# Mutating a minibinder against a laccase

Target, a laccase from Actinomycetota (possibly a single domain of it): MIELKIGSTRIIFTDRRDGVSPPPYDSANLGLSVGDNEKNVRENRERLARRAGLSNPSGWQFLDQVHGGEVVEVDRPNKEMAVRSGDAAVTATAGQVLAVLTADCAPVVIVGDSAFAVVHAGWKGLLAGVVANSVNTLRSRGVNIRQAVLGPCIHPINYEFGLDDLKLLAKTLGNEVIGTTSSGAPALDLPSAVRSAVVAARVESFTDVGICTASSADHFSFRRDGVTGRQALVAVME

Starting binder, 79 residues: DDDDRDYRFELDILDASPDRVIIRLRDLNTGREKEYDFTADDDDVILDPDPDRRYYRVKAYLDEKVYLRDYFFLGRRRR

The two are predicted to dock like this:
């Protein structure tokens, strides 16, 4: 896994290692809605929390991710945090853990001086403005944004994409979203699409960890494997 | 071993401008630090064709195994 610290914010990008789930979820699946045994998923989340020195996962905010643009504002710790509908979450509460689940879609953290956002950004969410909406939510609360970080997601070498959808994406996010696969087919450059959305939102610093989920044996990838587990972006302000 | 693929680090951007980026990377397990000073003339620097939008593609290594593989900063044009 990758752990980052930016100011008082801890950021964790998980991988598939060090869990209890059997194939096709082997081994550290964190997603409850992918067909894995719920007991295994809860054990995997607890293992992650202990390994990373995080609070109990029962208090973490997960989302019912629908590939849309909705941002959930989380202002209070909750011992029995229900899944909320949305593709991004924001908190200013120290100790509140936020999480988004991925298996190719882009996990993006937006770090401010007094709050942060976690974002699940697929191509539909990017078109729906999920990055812009997250930045706007932080700024509407008087937060000065420091940096955005892109974690492991699918890269163009493995992301063949339909031409009509690419044209729509390019019109909205710029031509840099157009990539090619290893075989020369049209592809979505999802990292470049995220970068374009971050720049359009006037976030002045952007970090990309540079990991393709479909190329990495240590990550879950839906494009590669179909039925599979989920890694997470998990973040907390200390 | 397999634990060698677990990375814990603190990232500080000490300076960011259209022609220079200074990064401090700290290993949170050992407390080792390294500063990286990148200039626009480095082979690893990627400039956006839009003169108002500049960024860097860099690799920063704390040691043989701790790294940011690809790192992008959006520097502002100085006025």
């Amino acid at each position: 896994m990758i752990e980052l610290k930016i100011g008082s914010t801890r950021i964790i990008f998980t991988d598939r290692r060090d869990g209890v789930s059997p194939p096709p979820y082997d081994s550290a699946n964190l997603g409850l809605s992918v067909g894995d045994n719920e007991k295994n998923v809860r054990e995997n989340r607890e293992r992650l929390a202990r390994r990373a020195g995080l609070s109990n996962p029962s208090g973490w905010q997960f989302l019912d991710q629908v590939h849309g643009g909705e941002v959930v504002e989380v202002d209070r710790p909750n011992k029995e945090m229900a899944v909320r509908s949305g593709d991004a979450a924001v908190t200013a509460t120290a100790g509140q853990v936020l999480a988004v689940l991925t298996a190719d879609c882009a996990p993006v953290v937006i770090v401010g001086d007094s709050a942060f956002a976690v974002v699940h950004a697929g191509w539909k969410g990017l078109l729906a403005g999920v990055v812009a909406n997250s930045v706007n939510t932080l700024r509407s609360r008087g937060v000065n944004i420091r940096q955005a970080v892109l974690g492991p997601c699918i890269h163009p070498i493995n992301y063949e994409f339909g031409l009509d959808d690419l044209k729509l994406l390019a019109k909205t996010l710029g031509n840099e979203v157009i990539g090619t696969t290893s075989s020369g087919a049209p592809a979505l450059d999802l990292p470049s699409a995220v970068r374009s959305a971050v720049v359009a939102a006037r976030v002045e610093s952007f970090t990309d960890v540079g990991i393709c989920t479909a190329s990495s044996a240590d990550h879950f990838s839906f494009r590669r494997d179909g039925v599979t587990g989920r890694q997470a972006l998990v973040a907390v302000m200390e | 071993d397999d634990d060698d693929r677990d990375y814990r680090f603190e990232l500080d951007i000490l300076d960011a401008s259209p022609d220079r980026v200074i990064i401090r990377l700290r290993d949170l397990n050992t407390g080792r630090e390294k500063e990286y000073d990148f200039t626009a003339d480095d082979d690893d620097v990627i400039l956006d064709p839009d003169p108002d939008r500049r960024y860097y593609r860099v690799k920063a290594y704390l040691d043989e195994k701790v790294y940011l593989r690809d790192y992008f900063f959006l520097g502002r044009r100085r006025r």

The site centred on the target's N-terminal strand, Met1 to Ile6, and the strand from Ser205 to Asp208. The binder's first strand paired with the former through backbone hydrogen bonds from Tyr7, Phe9 and Leu11, while its fifth strand lay against target Thr207. Nearby, binder Asp6 formed salt bridges with target Arg17 and Arg51, and binder Arg53 with target Glu176.

Nothing was assayed, and all structures and effects on binding are a model's predictions. Each trial was compared with the parent, the best design up to that point.

## 1. Binder position 10

Aspartate in place of Glu10 was expected to hurt. The glutamate, on the first strand, had rested against target Lys5, and the variant could not be placed reliably on the target. Aspartate keeps the charge but is a carbon shorter, so reach may have mattered. The parent was kept.

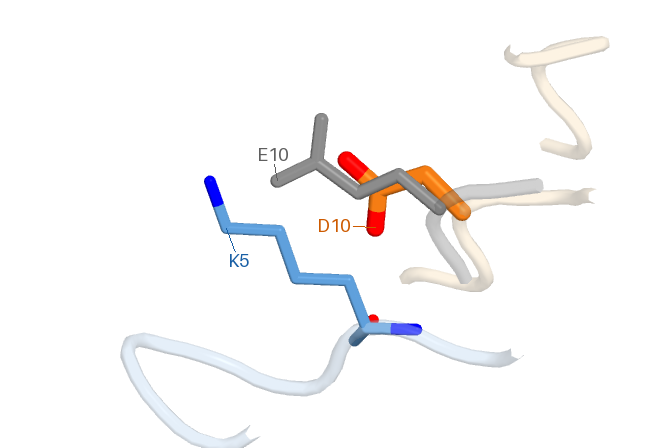
Aspartate in place of Glu10 by target Lys5, with the old side chain gray, the new one orange and target residues blue, as in all close-ups. In every panel, a dashed line is a polar contact in that particular model; the text counts only contacts that most of the models share.

## 2. Binder position 5

Tyrosine in place of Arg5 was computed to be about neutral. This loop arginine had formed a salt bridge with target Asp218 but sat near the like charge of target Arg17. The tyrosine lay against target Met1 and Glu3 instead. A backbone hydrogen bond to target Met1 appeared at binder Asp4, while binder Asp6 and Tyr7 lost theirs. Gains and losses apparently cancelled, and Arg5 stayed.

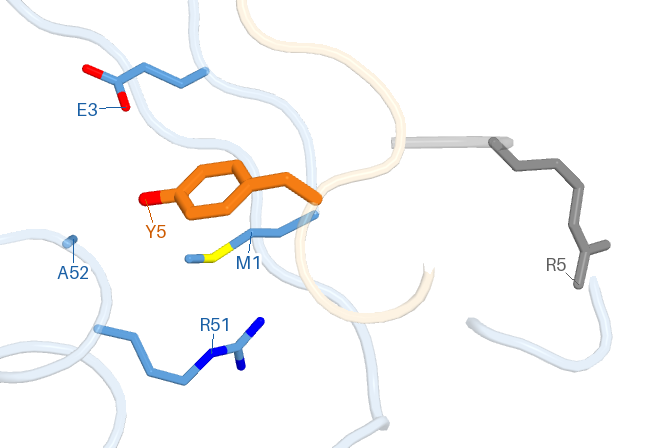
Tyrosine in place of Arg5, the old binder laid onto the new pose, with target Met1, Glu3, Arg51 and Ala52.

## 3. Binder position 3

With arginine in place of Asp3, the modelled interface improved. The aspartate, in the acidic N-terminal loop, had made no lasting contact, and the arginine only grazed target Arg51. Such a slight approach between like charges did not explain the gain. Arg3 was carried forward.

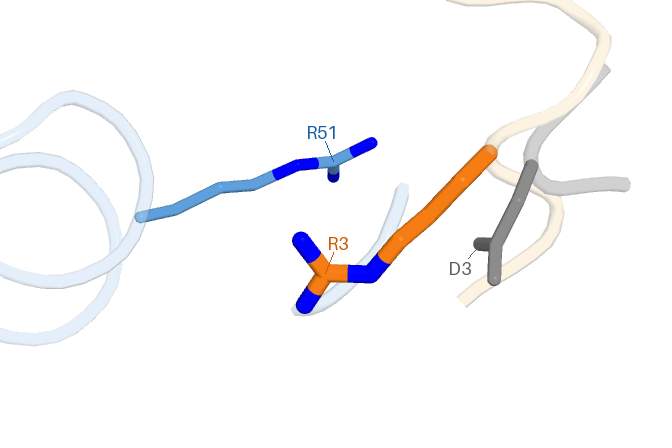
Arginine in place of Asp3, with target Arg51.

## 4. Binder position 67

Phenylalanine in place of Tyr67 was expected to make little difference. On the fifth strand, the tyrosine had not engaged the target steadily, and the phenylalanine merely brushed target Asp208 and Val209. The hydroxyl seemed dispensable, but the mutation was not retained.

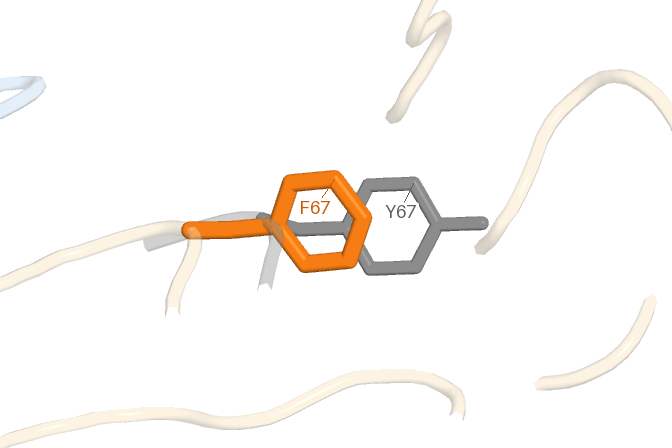
Phenylalanine in place of Tyr67, with no target residue close enough to draw.

## 5. Binder position 9

Tyrosine in place of Phe9 was predicted to stabilize the complex. This first-strand position kept its backbone hydrogen bonds to target Glu3 and Lys5 but gave up its packing against target Ile2 and Leu4. Elsewhere, binder Leu68 gained contact with target Val209, and binder Phe73 formed a backbone hydrogen bond with target Glu204.

There were apparent costs too: binder Asp2 lost a hydrogen bond to target Arg17, binder Arg5 lost its salt bridge, and binder Arg8 came near target Arg10. The benefit may have come indirectly, through better seating of the fifth strand. Tyr9 joined Arg3 in the parent.

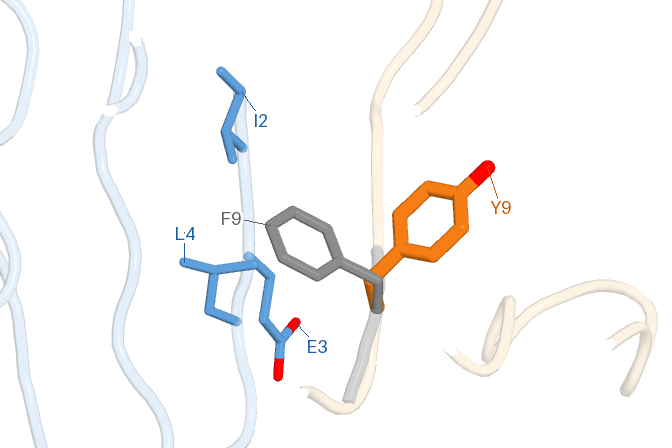
Tyrosine in place of Phe9, with target Ile2, Glu3 and Leu4.

## 6. Binder position 3

Glutamine in place of Arg3 was computed to be unfavorable. Neither residue held a steady contact in this background, but the binder shifted on the target. Binder Arg69 gained a salt bridge with target Asp208, while binder Asp6 lost its bridge to target Arg17 and binder Phe73 left target Val199. Since arginine outdid both aspartate and glutamine, its positive charge may have influenced how the acidic loop settled. Arg3 remained.

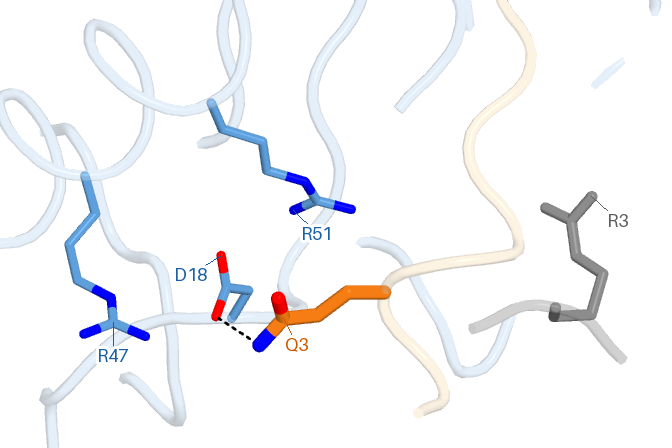
Glutamine in place of Arg3, the old binder laid onto the new pose, with target Asp18, Arg47 and Arg51.

## 7. Binder position 68

With phenylalanine in place of Leu68, the modelled interface deteriorated sharply. From the fifth strand, the leucine had nestled among target Leu4, Thr207 and Val209, spanning both segments of the site. No dependable pose emerged for the variant, perhaps because a rigid ring was too bulky there. Leu68 was kept.

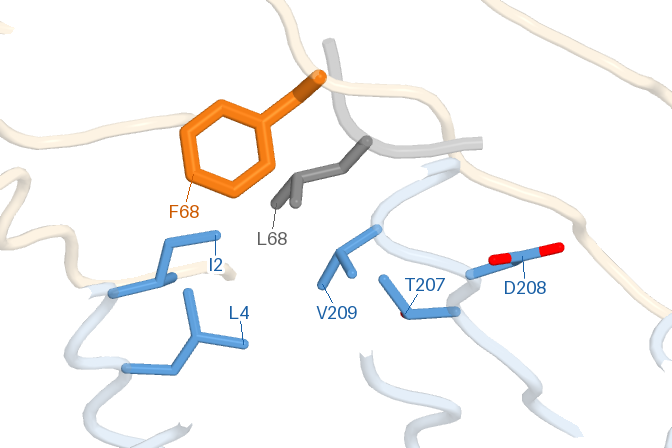
Phenylalanine in place of Leu68, with target Ile2, Leu4, Thr207, Asp208 and Val209.

## 8. Binder position 13

Valine in place of Ile13 left the modelled interface essentially unchanged. Both first-strand side chains only skimmed target Gln147 and Ser205, so the missing carbon probably buried little surface. The parent stood.

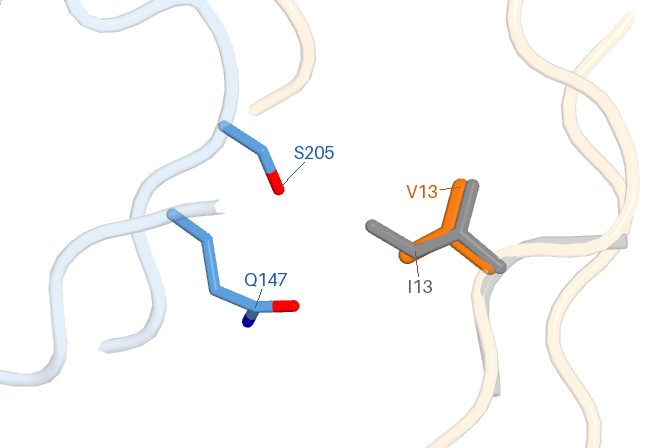
Valine in place of Ile13, with target Gln147 and Ser205.

## 9. Binder position 5

Leucine in place of Arg5 was expected to hurt badly. By now the arginine had only a glancing contact with target Arg17, yet the variant's placement was uncertain. The contacts did not account for this. Tyrosine had been tolerated in an earlier parent, so this loop may accept a side chain with a polar end more readily than a purely greasy one. Arg5 stayed.

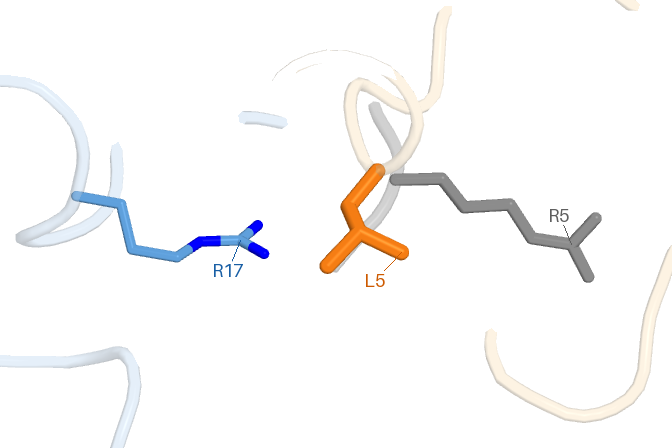
Leucine in place of Arg5, with target Arg17.

## 10. Binder position 71

Isoleucine in place of Tyr71 was predicted to destabilize the complex greatly. In the parent, this fifth-strand tyrosine hydrogen-bonded to target Arg195, lay against both it and target Phe206, and paired with the backbone of Phe206. The variant found no convincing binding mode. Isoleucine has no polar group to offer the arginine, a plausible cause. The mutation was dropped.

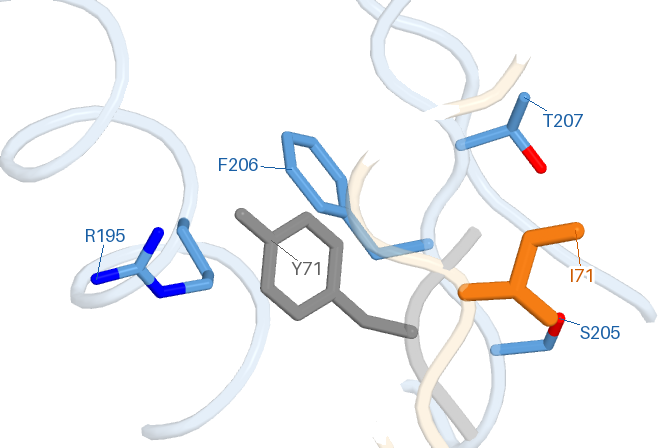
Isoleucine in place of Tyr71, with target Arg195, Ser205, Phe206 and Thr207.

## 11. Binder position 8

Methionine in place of Arg8 was computed to be strongly unfavorable. The first-strand arginine had lain along target Glu3 and formed a salt bridge with it, despite the nearby charge of target Arg10. Methionine offers length without charge, and the variant could not be docked with confidence. The bridge probably outweighed the repulsion, and Arg8 was retained.

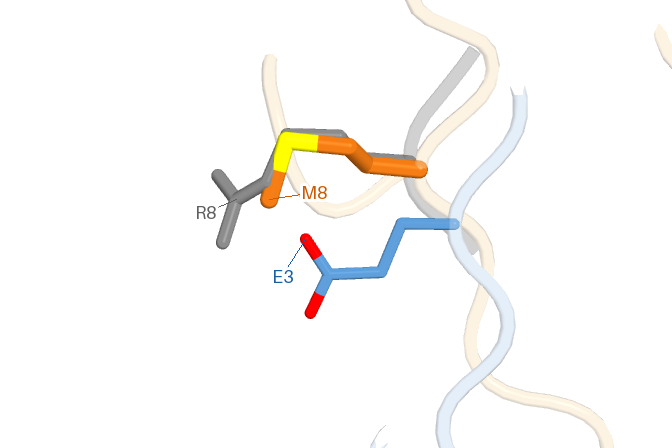
Methionine in place of Arg8, the variant laid onto the earlier design's pose, with target Glu3.

## 12. Binder position 28

Aspartate in place of Leu28 was expected to hurt severely. This loop leucine had only a marginal contact with target Lys5, and although aspartate could in principle pair with lysine, the variant had no reliable pose. The contacts left this unexplained, though the leucine may have supported the binder's own fold. The parent was unchanged.

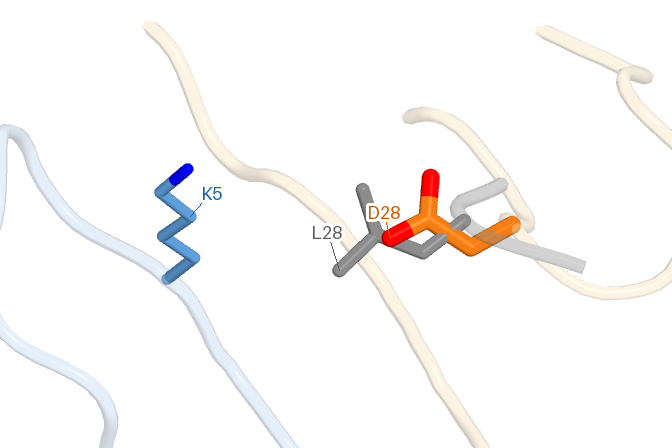
Aspartate in place of Leu28, with target Lys5.

## 13. Binder position 70

Isoleucine in place of Asp70 was expected to help. The aspartate's hydrogen bond to target Thr207 gave way to packing against the same residue. Binder Tyr71 gained a backbone hydrogen bond to target Ser205, and binder Phe73 reached target Arg195. Isoleucine, branched at its beta carbon, favors strands and may have firmed up the fifth strand while covering the threonine's methyl group. Ile70 entered the parent.

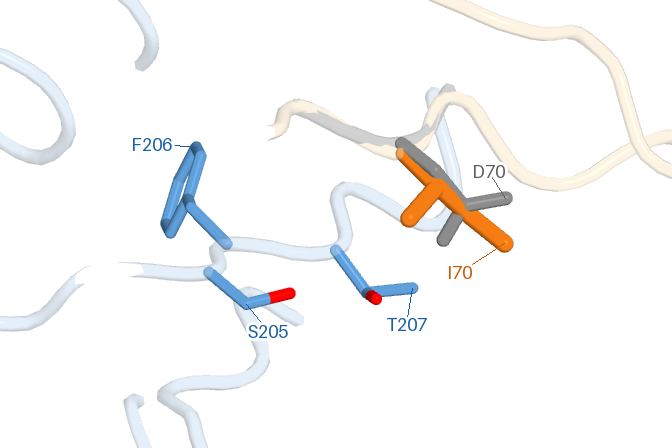
Isoleucine in place of Asp70, with target Ser205, Phe206 and Thr207.

## 14. Binder position 71

Lysine in place of Tyr71 made the modelled interface deteriorate drastically. The tyrosine had engaged target Arg195, Ser205 and Phe206, whereas the variant's position could not be established. Lysine would bring a positive charge to Arg195 and cannot accept its hydrogen bond, which probably contributed. Tyr71 was kept.

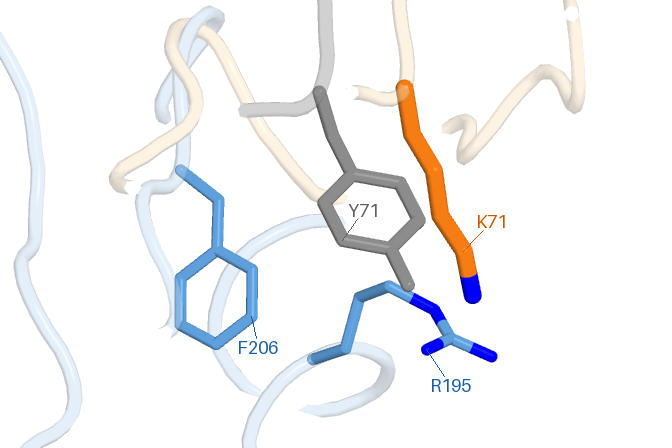
Lysine in place of Tyr71, the variant laid onto the earlier design's pose, with target Arg195 and Phe206.

## 15. Binder position 16

Leucine in place of Ala16 was predicted to have no appreciable effect. Neither residue at this first-strand position made lasting contact with the target, so the added bulk presumably had nothing to bind. It was not adopted.

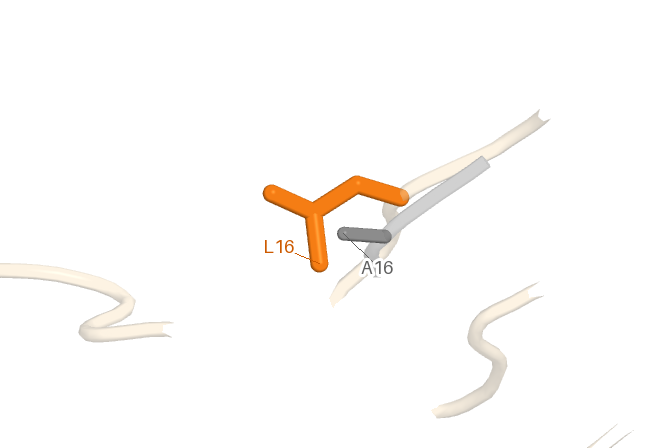
Leucine in place of Ala16, with no target residue close enough to draw.

## 16. Binder position 77

Tyrosine in place of Arg77 was computed to be roughly neutral. Both side chains, in the C-terminal tail, stayed free of steady target contacts, which likely explained why exchanging a charge for a ring mattered so little. The parent stood.

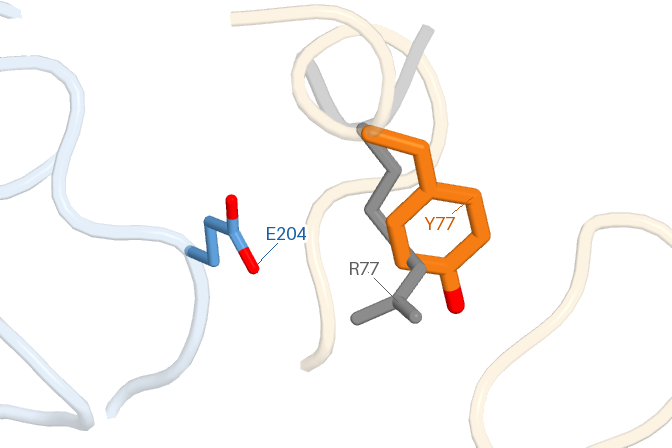
Tyrosine in place of Arg77, with target Glu204.

## 17. Binder position 71

With aspartate in place of Tyr71, the modelled interface held about level. The ring's packing was lost, but a salt bridge replaced the hydrogen bond to target Arg195, and the backbone bonds to target Ser205 and Phe206 survived. Binder Arg57 also came close to the like charge of Arg195. Set beside isoleucine and lysine, this suggested that an oxygen able to partner the arginine mattered more than the ring. Tyr71 remained.

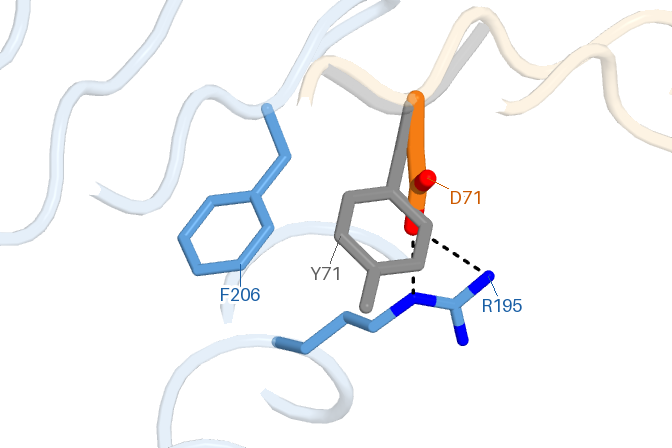
Aspartate in place of Tyr71, with target Arg195 and Phe206.

## 18. Binder position 70

Phenylalanine in place of Ile70 was predicted to destabilize the complex. The ring still lay against target Thr207, but binder Tyr71 lost its backbone hydrogen bond to target Ser205, and binder Phe73 lost contact with target Phe206. Hydrophobicity alone seemed insufficient, and the larger side chain may have disturbed the strand's fit. Ile70 was kept.

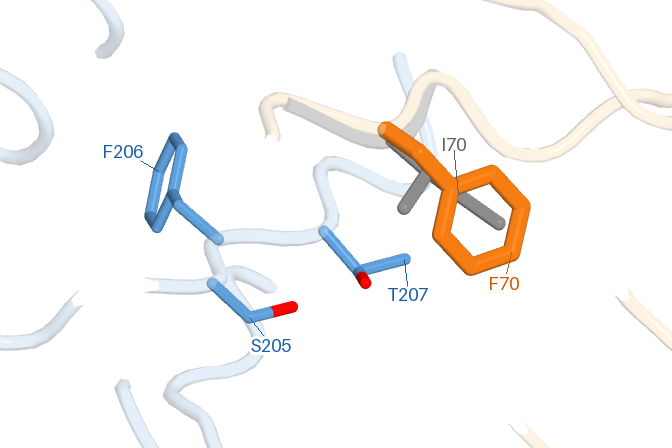
Phenylalanine in place of Ile70, with target Ser205, Phe206 and Thr207.

## The final design

The best design came from trial 13 and carried arginine in place of Asp3, tyrosine in place of Phe9 and isoleucine in place of Asp70. It was computed to be far more favorable than the start, with a confidently predicted interface.

Final binder: DDRDRDYRYELDILDASPDRVIIRLRDLNTGREKEYDFTADDDDVILDPDPDRRYYRVKAYLDEKVYLRIYFFLGRRRR

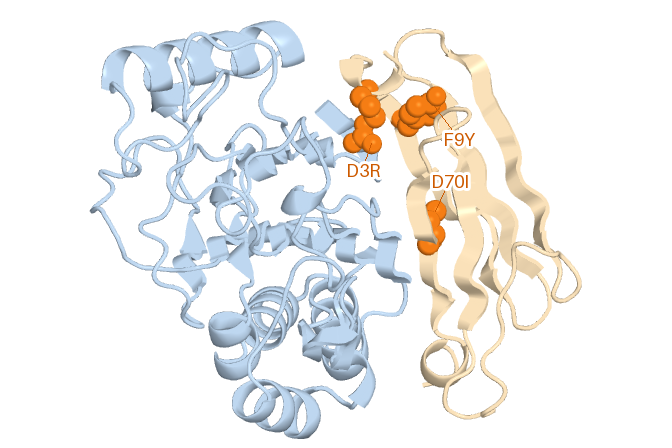
The whole final complex, with the target pale blue, the binder pale orange and the side chains that differ from the start as orange spheres.

## What this target wants

The predictions favored a binder that paired backbones with both target segments: binder residues 7, 9 and 11 along target Met1 to Lys5, and binder residues 69, 71 and 73 along target Glu204 to Asp208.

On the binder's first strand, they favored arginine at 8 for target Glu3, tyrosine over phenylalanine at 9, and glutamate over the shorter aspartate at 10, beside target Lys5. On the fifth, they favored medium-sized aliphatic side chains, leucine at 68 and isoleucine at 70, around target Thr207. Binder position 71 appeared to need a partner for target Arg195, either tyrosine or aspartate. Binder Phe73, resting on target Arg195, Val199 and Phe206, and the salt bridges of binder Asp4, Asp6 and Arg53 also featured in the final interface, but were never varied.

The predictions disfavored phenylalanine at binder positions 68 and 70, isoleucine or lysine at 71, and methionine at 8. The mutations tried at peripheral positions 13, 16, 67 and 77 changed little, but sparse contact did not guarantee freedom: in the binder's loops, the model preferred arginine at 3 and strongly disfavored leucine at 5 and aspartate at 28.